The starting design is a 113-residue nanobody set against a surface-adhesin E family protein from Burkholderiaceae. Its CDR2 and nearby framework lie across the target's strands, while CDR1 and CDR3 reach toward an adjoining loop and the start of a helix. All structures and binding outcomes here come from computation, and none has been measured.

Target sequence: MTKKIVCAMLIALAPNLYAATKAFDGNWVQIMRQQEPGETAFMEYYYDTNSFERNGDKVSYWERDVLADSKSSFMMLSVAHNVANCDTQQSAQIAFIAASGYDQVQLPSPDHMRESAPEYKSYPPNSPGAKILRYVCKIPH

Starting nanobody: EVQLVESGGGVVQPGGSLRLSCVASRIGYRLGRMAWYRQTPGNQRDWLATIYKNGTTAYADSVKGRFTVSRDNAKNTVYLQMNSLRPEDTALYYCRDILADYWGQGTLVTVSS

This is the structural model for those sequences.
Amino acid sequence: MTKKIVCAMLIALAPNLYAATKAFDGNWVQIMRQQEPGETAFMEYYYDTNSFERNGDKVSYWERDVLADSKSSFMMLSVAHNVANCDTQQSAQIAFIAASGYDQVQLPSPDHMRESAPEYKSYPPNSPGAKILRYVCKIPH
Amino acid sequence: EVQLVESGGGVVQPGGSLRLSCVASRIGYRLGRMAWYRQTPGNQRDWLATIYKNGTTAYADSVKGRFTVSRDNAKNTVYLQMNSLRPEDTALYYCRDILADYWGQGTLVTVSS
């Protein structure tokens, strides 16, 4: 456990974050971490400050999500192009890619992602989806 | 309000198989990023598997190779195929919509001879 603990503390998502950074070179700022009590698996959510755009009540940003387990080198990465309407508190994912594996996971270049028409969705209050939306809607312009 | 509904639980002998299903109670609600959990009495819920809308999957080490999560987006349904079942797999099994934080009431799986 000593190597795992050191890797988790010093580079918690560093091998996985490093692989994701290489695959999609963004400036990722953490939105939140989601973990139920007693779970070893967790979700972390990030947005890219370089691609973030706001036009009135509308927000467009790239989101990177990480599923990892503190007892394993397994991880799942996803990158999505999200659009949000902060007035209606709805969001849509218009492009999405994910990959999973052990040790290192790479995503294809975003240049290969196809975008779709938005299908806007609301989330229950206090849900992770609502918290993410509230966070990105409050980012200063 | 959306309620998730699990089904397919039951009693099976060790080494047997079961397939669980998870659907949403509301017509028109589209399942998002979905996960399966299980819980035994007196213990916290254990994460088992996650599946994204595009079919990408992840598994806990304890079930990898024995359990398979899948989805049929046309039927708006998520499945958990459980093979090579063991007595320690006896638990209440839940599905969850991760971003909406909706849970089902669970379906009981009992593995005993």

Residues are numbered sequentially along each chain, not by an antibody scheme. Each trial changes the best nanobody so far, called the parent.

Trial 1 is R33Q, in CDR1, where the arginine forms a salt bridge with the target's D65. Relative to the parent, the variant is predicted to bind far worse. No reliable pose emerges. A likely reason is that the buried or nearby acid loses its charged partner, and nothing else in this design compensates.

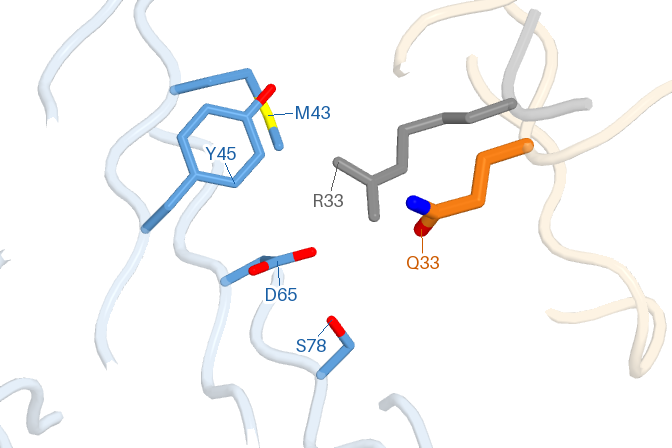
R33Q near the target's M43, Y45, D65 and S78, with the old side chain gray, the new one orange and target residues blue. Only one of the repeated predictions is pictured each time, with dashes for its possible hydrogen bonds; the text counts only contacts that most of the models share.

Trial 2 makes the CDR3 change D101L. The aspartate rests on the target's S127 and P128, close to the like charge of E36. With leucine in place, computed binding is much weaker than for the parent, and the complex is poorly defined. Any relief from repulsion seems outweighed, perhaps because the aspartate helps shape CDR3.

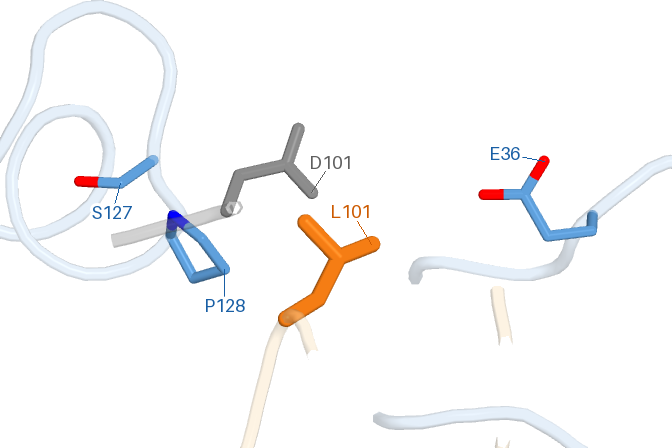
D101L beside the target's E36, S127 and P128.

Trial 3, I98V, shortens a CDR3 side chain that only grazes the target's Q34, Y45 and P128. In a word, the prediction is worse. Valine still brushes Y45 and P128 but misses Q34. Elsewhere, the binder's Q44 meets the target's G38, and its T50 leaves the target's L67. These small shifts don't clearly explain the drop.

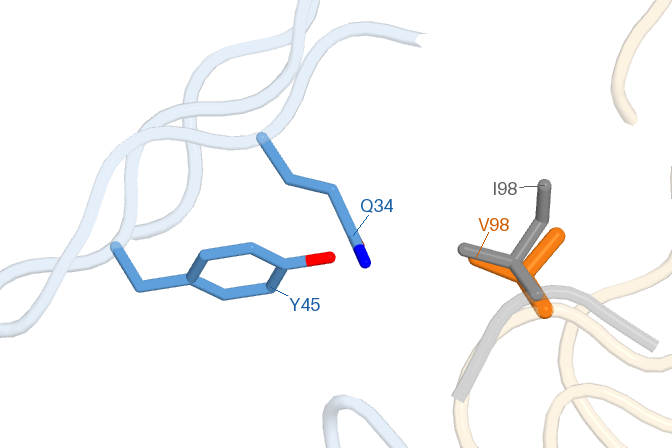
I98V with the target's Q34 and Y45.

Trial 4 combines T56I/R96S/A100V. In CDR2, T56 lies against the target's M76, A98 and A99. In CDR3, R96 pairs with the target's E36 and A100 sits on P124. The modelled association is strongly disfavored relative to the parent, with no dependable pose. The lost salt bridge or the extra bulk at 56 and 100 could be responsible.

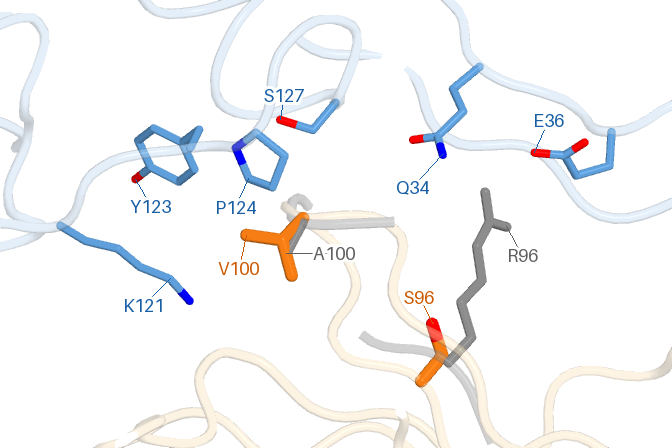
A100V and R96S near the target's E36, Y123 and P124.

Trial 5 is A58P/D97T/L99G. A58 contacts the target's F74 and M76, and D97 skims K121. L99 nestles against the target's Y45 and Y123 while its backbone hydrogen-bonds to S127 and G129. Predicted binding is severely impaired, and the nanobody finds no settled position. Glycine gives up the leucine's packing and proline may distort CDR2, though neither is tested alone.

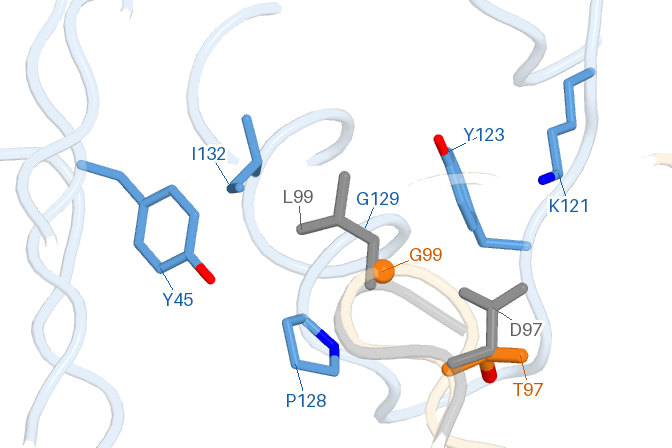
L99G and D97T overlaid on the parent's pose, near the target's Y45, K121 and Y123.

Trial 6, Y102Q, replaces the CDR3 tyrosine that leans on the target's P124. The change is predicted to hurt binding badly, and leaves no trustworthy pose. Aromatic rings stack well on proline, and a flexible, polar glutamine is probably a poor substitute.

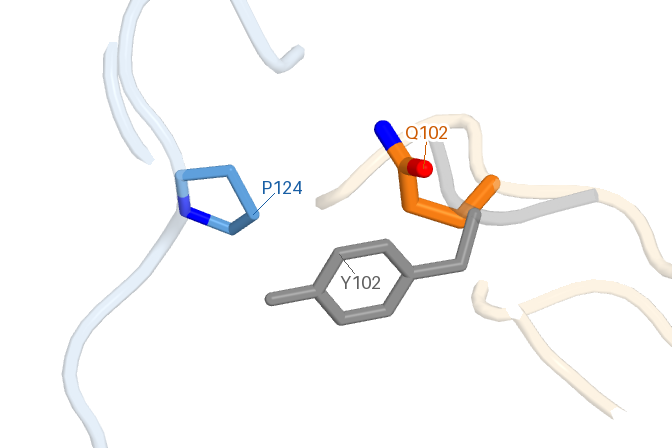
Y102Q next to the target's P124.

Trial 7 tries T50D/Y52H/I98A. In CDR2, T50 touches the target's L67, and Y52 covers M76, S78 and F96. The binder's I98 makes only glancing contacts. The model expects this variant to bind far worse than the parent and cannot place it convincingly. A plausible cause is putting a charge and a more polar ring against a greasy surface.

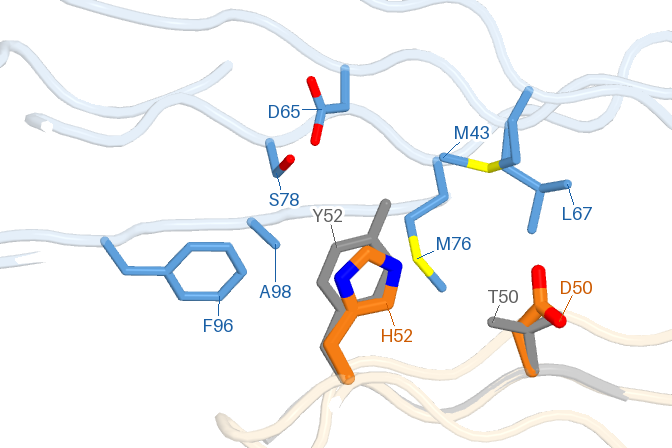
Y52H and T50D overlaid on the parent's pose, near the target's L67, M76 and F96.

Trial 8 is Y29L/R96N/I98T/Y102F. The binder's Y29 rests on the target's K121, R96 pairs with E36, I98 sits at the fringe of contact, and Y102 meets P124. With these changes, predicted binding is much weaker and the pose is uncertain. As in trial 4, the R96 salt bridge is removed, but the accompanying changes prevent blaming that alone.

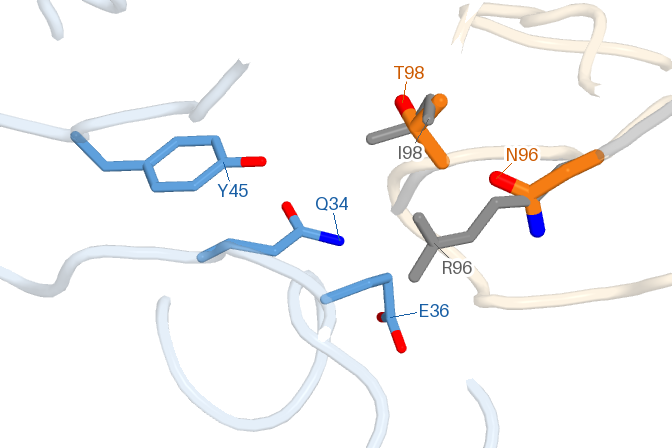
R96N and I98T overlaid on the parent's pose, near the target's Q34, E36 and Y45.

Trial 9 makes the single change T56R, where threonine fits against the target's M76, A98 and A99. The computed verdict is far worse, with no credible complex. This close, nonpolar spot probably has neither room for arginine nor a partner for its charge.

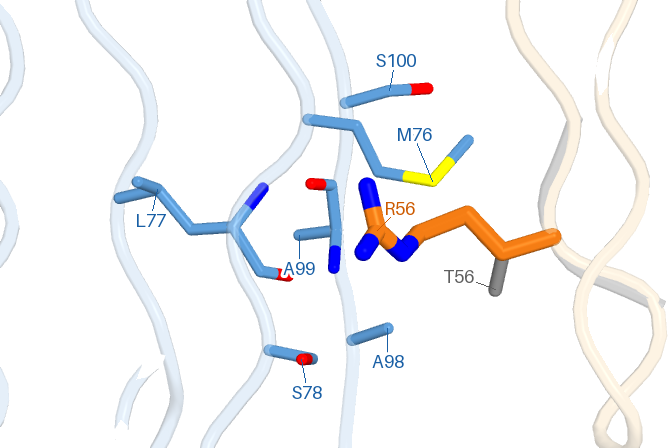
T56R overlaid on the parent's pose, near the target's M76, A98 and A99.

Trial 10 combines G32D/Y52R/L99V/Y102W. G32, in CDR1, lightly contacts the target's K121. Y52 covers the target's M76, S78 and F96, L99 lies against Y45 and Y123, and the binder's Y102 rests on P124. The predicted association is heavily disfavored, and no clear pose results. Three packing side chains change at once, so the cause stays open.

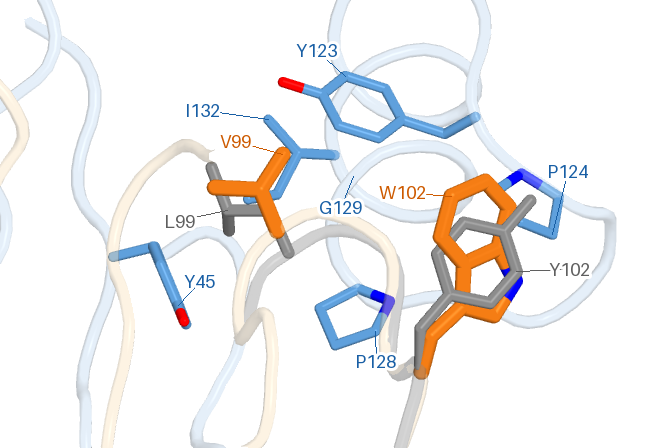
L99V and Y102W overlaid on the parent's pose, near the target's Y45, Y123 and P124.

Trial 11 is I98L, swapping the isoleucine that grazes the target's Q34, Y45 and P128 for its isomer. Predicted binding is improved, and this variant becomes the parent. Residue 98 now makes a backbone hydrogen bond to the target's Q34. Because the bond comes from the main chain, leucine may act by letting CDR3 settle a little differently.

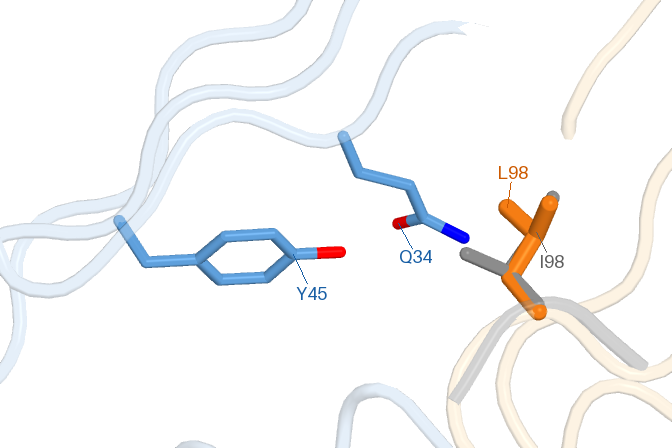
I98L with the target's Q34 and Y45.

Trial 12 tests Y52R alone, replacing the ring over the target's M76, S78 and F96. In the model, the change hurts binding greatly and leaves the pose unresolved. Methionine and phenylalanine likely want a nonpolar neighbor here, and this change may have been enough to sink trial 10.

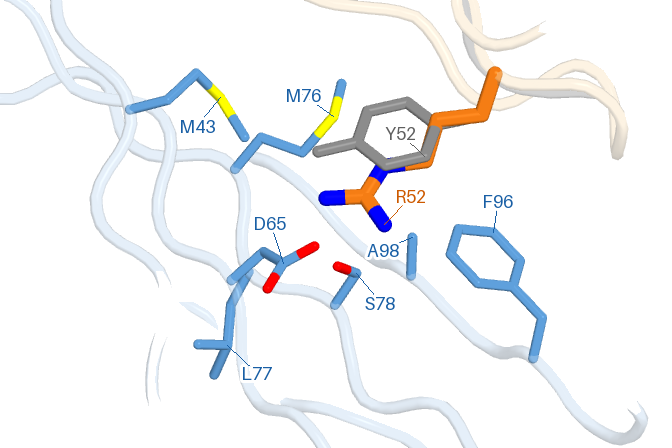
Y52R overlaid on the parent's pose, near the target's M76, S78 and F96.

Trial 13 is R33Q/Y52L/T57S/L99Y. R33 pairs with the target's D65, Y52 covers the M76 and F96 patch, and the backbone of T57 bonds to S100. L99 lies against the target's Y45 and Y123. Relative to the parent, this variant is predicted to bind better, and all four changes carry forward.

Y99 keeps the leucine's contacts, adds packing on the target's G129 and I132, and hydrogen-bonds to E63 and D65. Q33 touches the target's F96, L52 still covers M76 and F96, and S57 retains the backbone bond. A few contacts elsewhere disappear, including the binder's Y37 on the target's E39. R33Q fares very badly alone in trial 1, so context matters. Y99 may take over as the partner of D65, although no variant isolates its contribution.

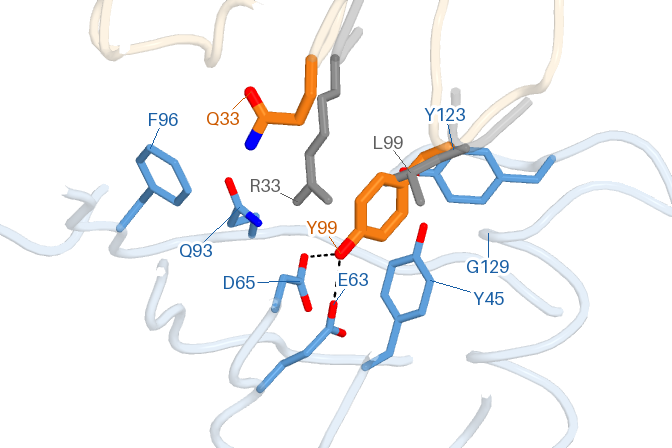
L99Y and R33Q among the target's Y45, E63, D65, F96 and Y123.

Trial 14 tries N54D/L98V/A100S. In this parent, N54 of CDR2 rests on the target's F96, L98 just brushes P128, and A100 contacts Y123. With these in place, computed binding is stronger, and the variant becomes the parent.

D54 stays on F96, while V98 and the binder's S100 touch the target only lightly. Elsewhere, the binder's Y29 gains a hydrogen bond to the target's K121, T50 reaches M76, and D46 is no longer near the like charge of the target's E39. The gain may come from this subtle reseating. Valine at 98 is a setback in trial 3, so it cannot be called helpful in itself.

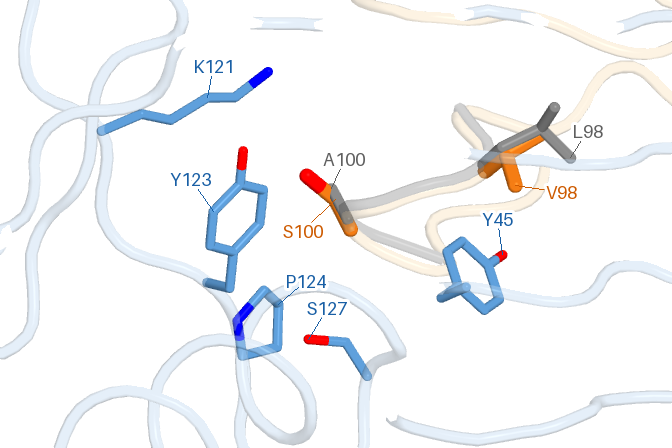
A100S and L98V near the target's Y45, K121, Y123, P124 and S127.

Trial 15, Y99K, replaces the tyrosine that packs among the target's Y45, Y123, G129 and I132 and bonds to E63 and D65. In a word, the prediction is neutral, so the parent stays. Lysine keeps the backbone bonds, lies along Y45 and Y123, and forms salt bridges with both acids. Those may offset the packing it loses on G129 and I132.

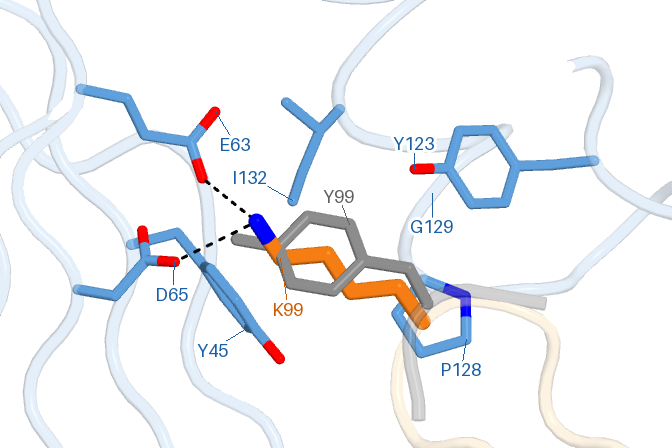
Y99K among the target's Y45, E63, D65 and Y123.

Trial 16 is L52Y/Y99E/S100A. L52 covers the target's M76 and F96, Y99 engages E63 and D65, and the binder's S100 skims the loop around Y123. The modelled association is strongly disfavored relative to the parent, with no reliable pose. Two changes restore starting residues, which makes glutamate the main suspect, since it would bring negative charge up to two target acids.

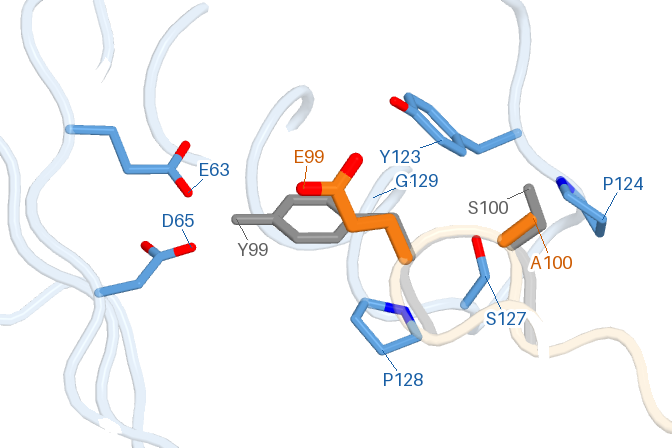
Y99E and S100A overlaid on the parent's pose, near the target's E63, D65 and Y123.

The best design overall comes from trial 14 and differs from the start by R33Q/Y52L/N54D/T57S/I98V/L99Y/A100S. It is predicted to bind far better than the starting nanobody, with a confidently modelled interface.

Final nanobody: EVQLVESGGGVVQPGGSLRLSCVASRIGYRLGQMAWYRQTPGNQRDWLATILKDGTSAYADSVKGRFTVSRDNAKNTVYLQMNSLRPEDTALYYCRDVYSDYWGQGTLVTVSS

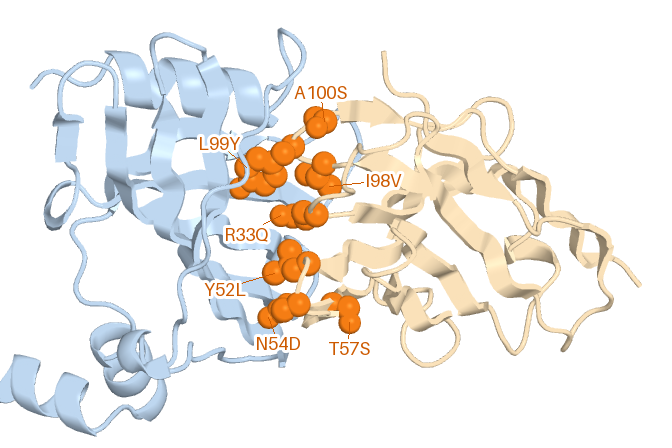
The whole final complex, with the target pale blue, the binder pale orange and side chains that differ from the start as orange spheres.

The predictions favor a binder that covers two regions of this target. One is the nonpolar strand surface around L67, F74, M76, F96 and A98. The binder's W47, T50, L52, T56 and A58 cover it, with a backbone bond from residue 57 to the target's S100. Leucine or tyrosine serves at 52 and a compact threonine at 56, while arginine is disfavored at either.

The other is the site lined by the target's Y45 and Y123, with the acids E63 and D65 within reach. Here the best-scoring designs give binder position 99 a long side chain that packs and donates hydrogen bonds, either tyrosine or lysine, while its backbone holds the target's S127 and G129. Beside it, the predictions favor keeping the binder's D101 and its Y102 ring on the target's P124. They argue against leaving D65 without a partner and, less directly, against an acid at 99.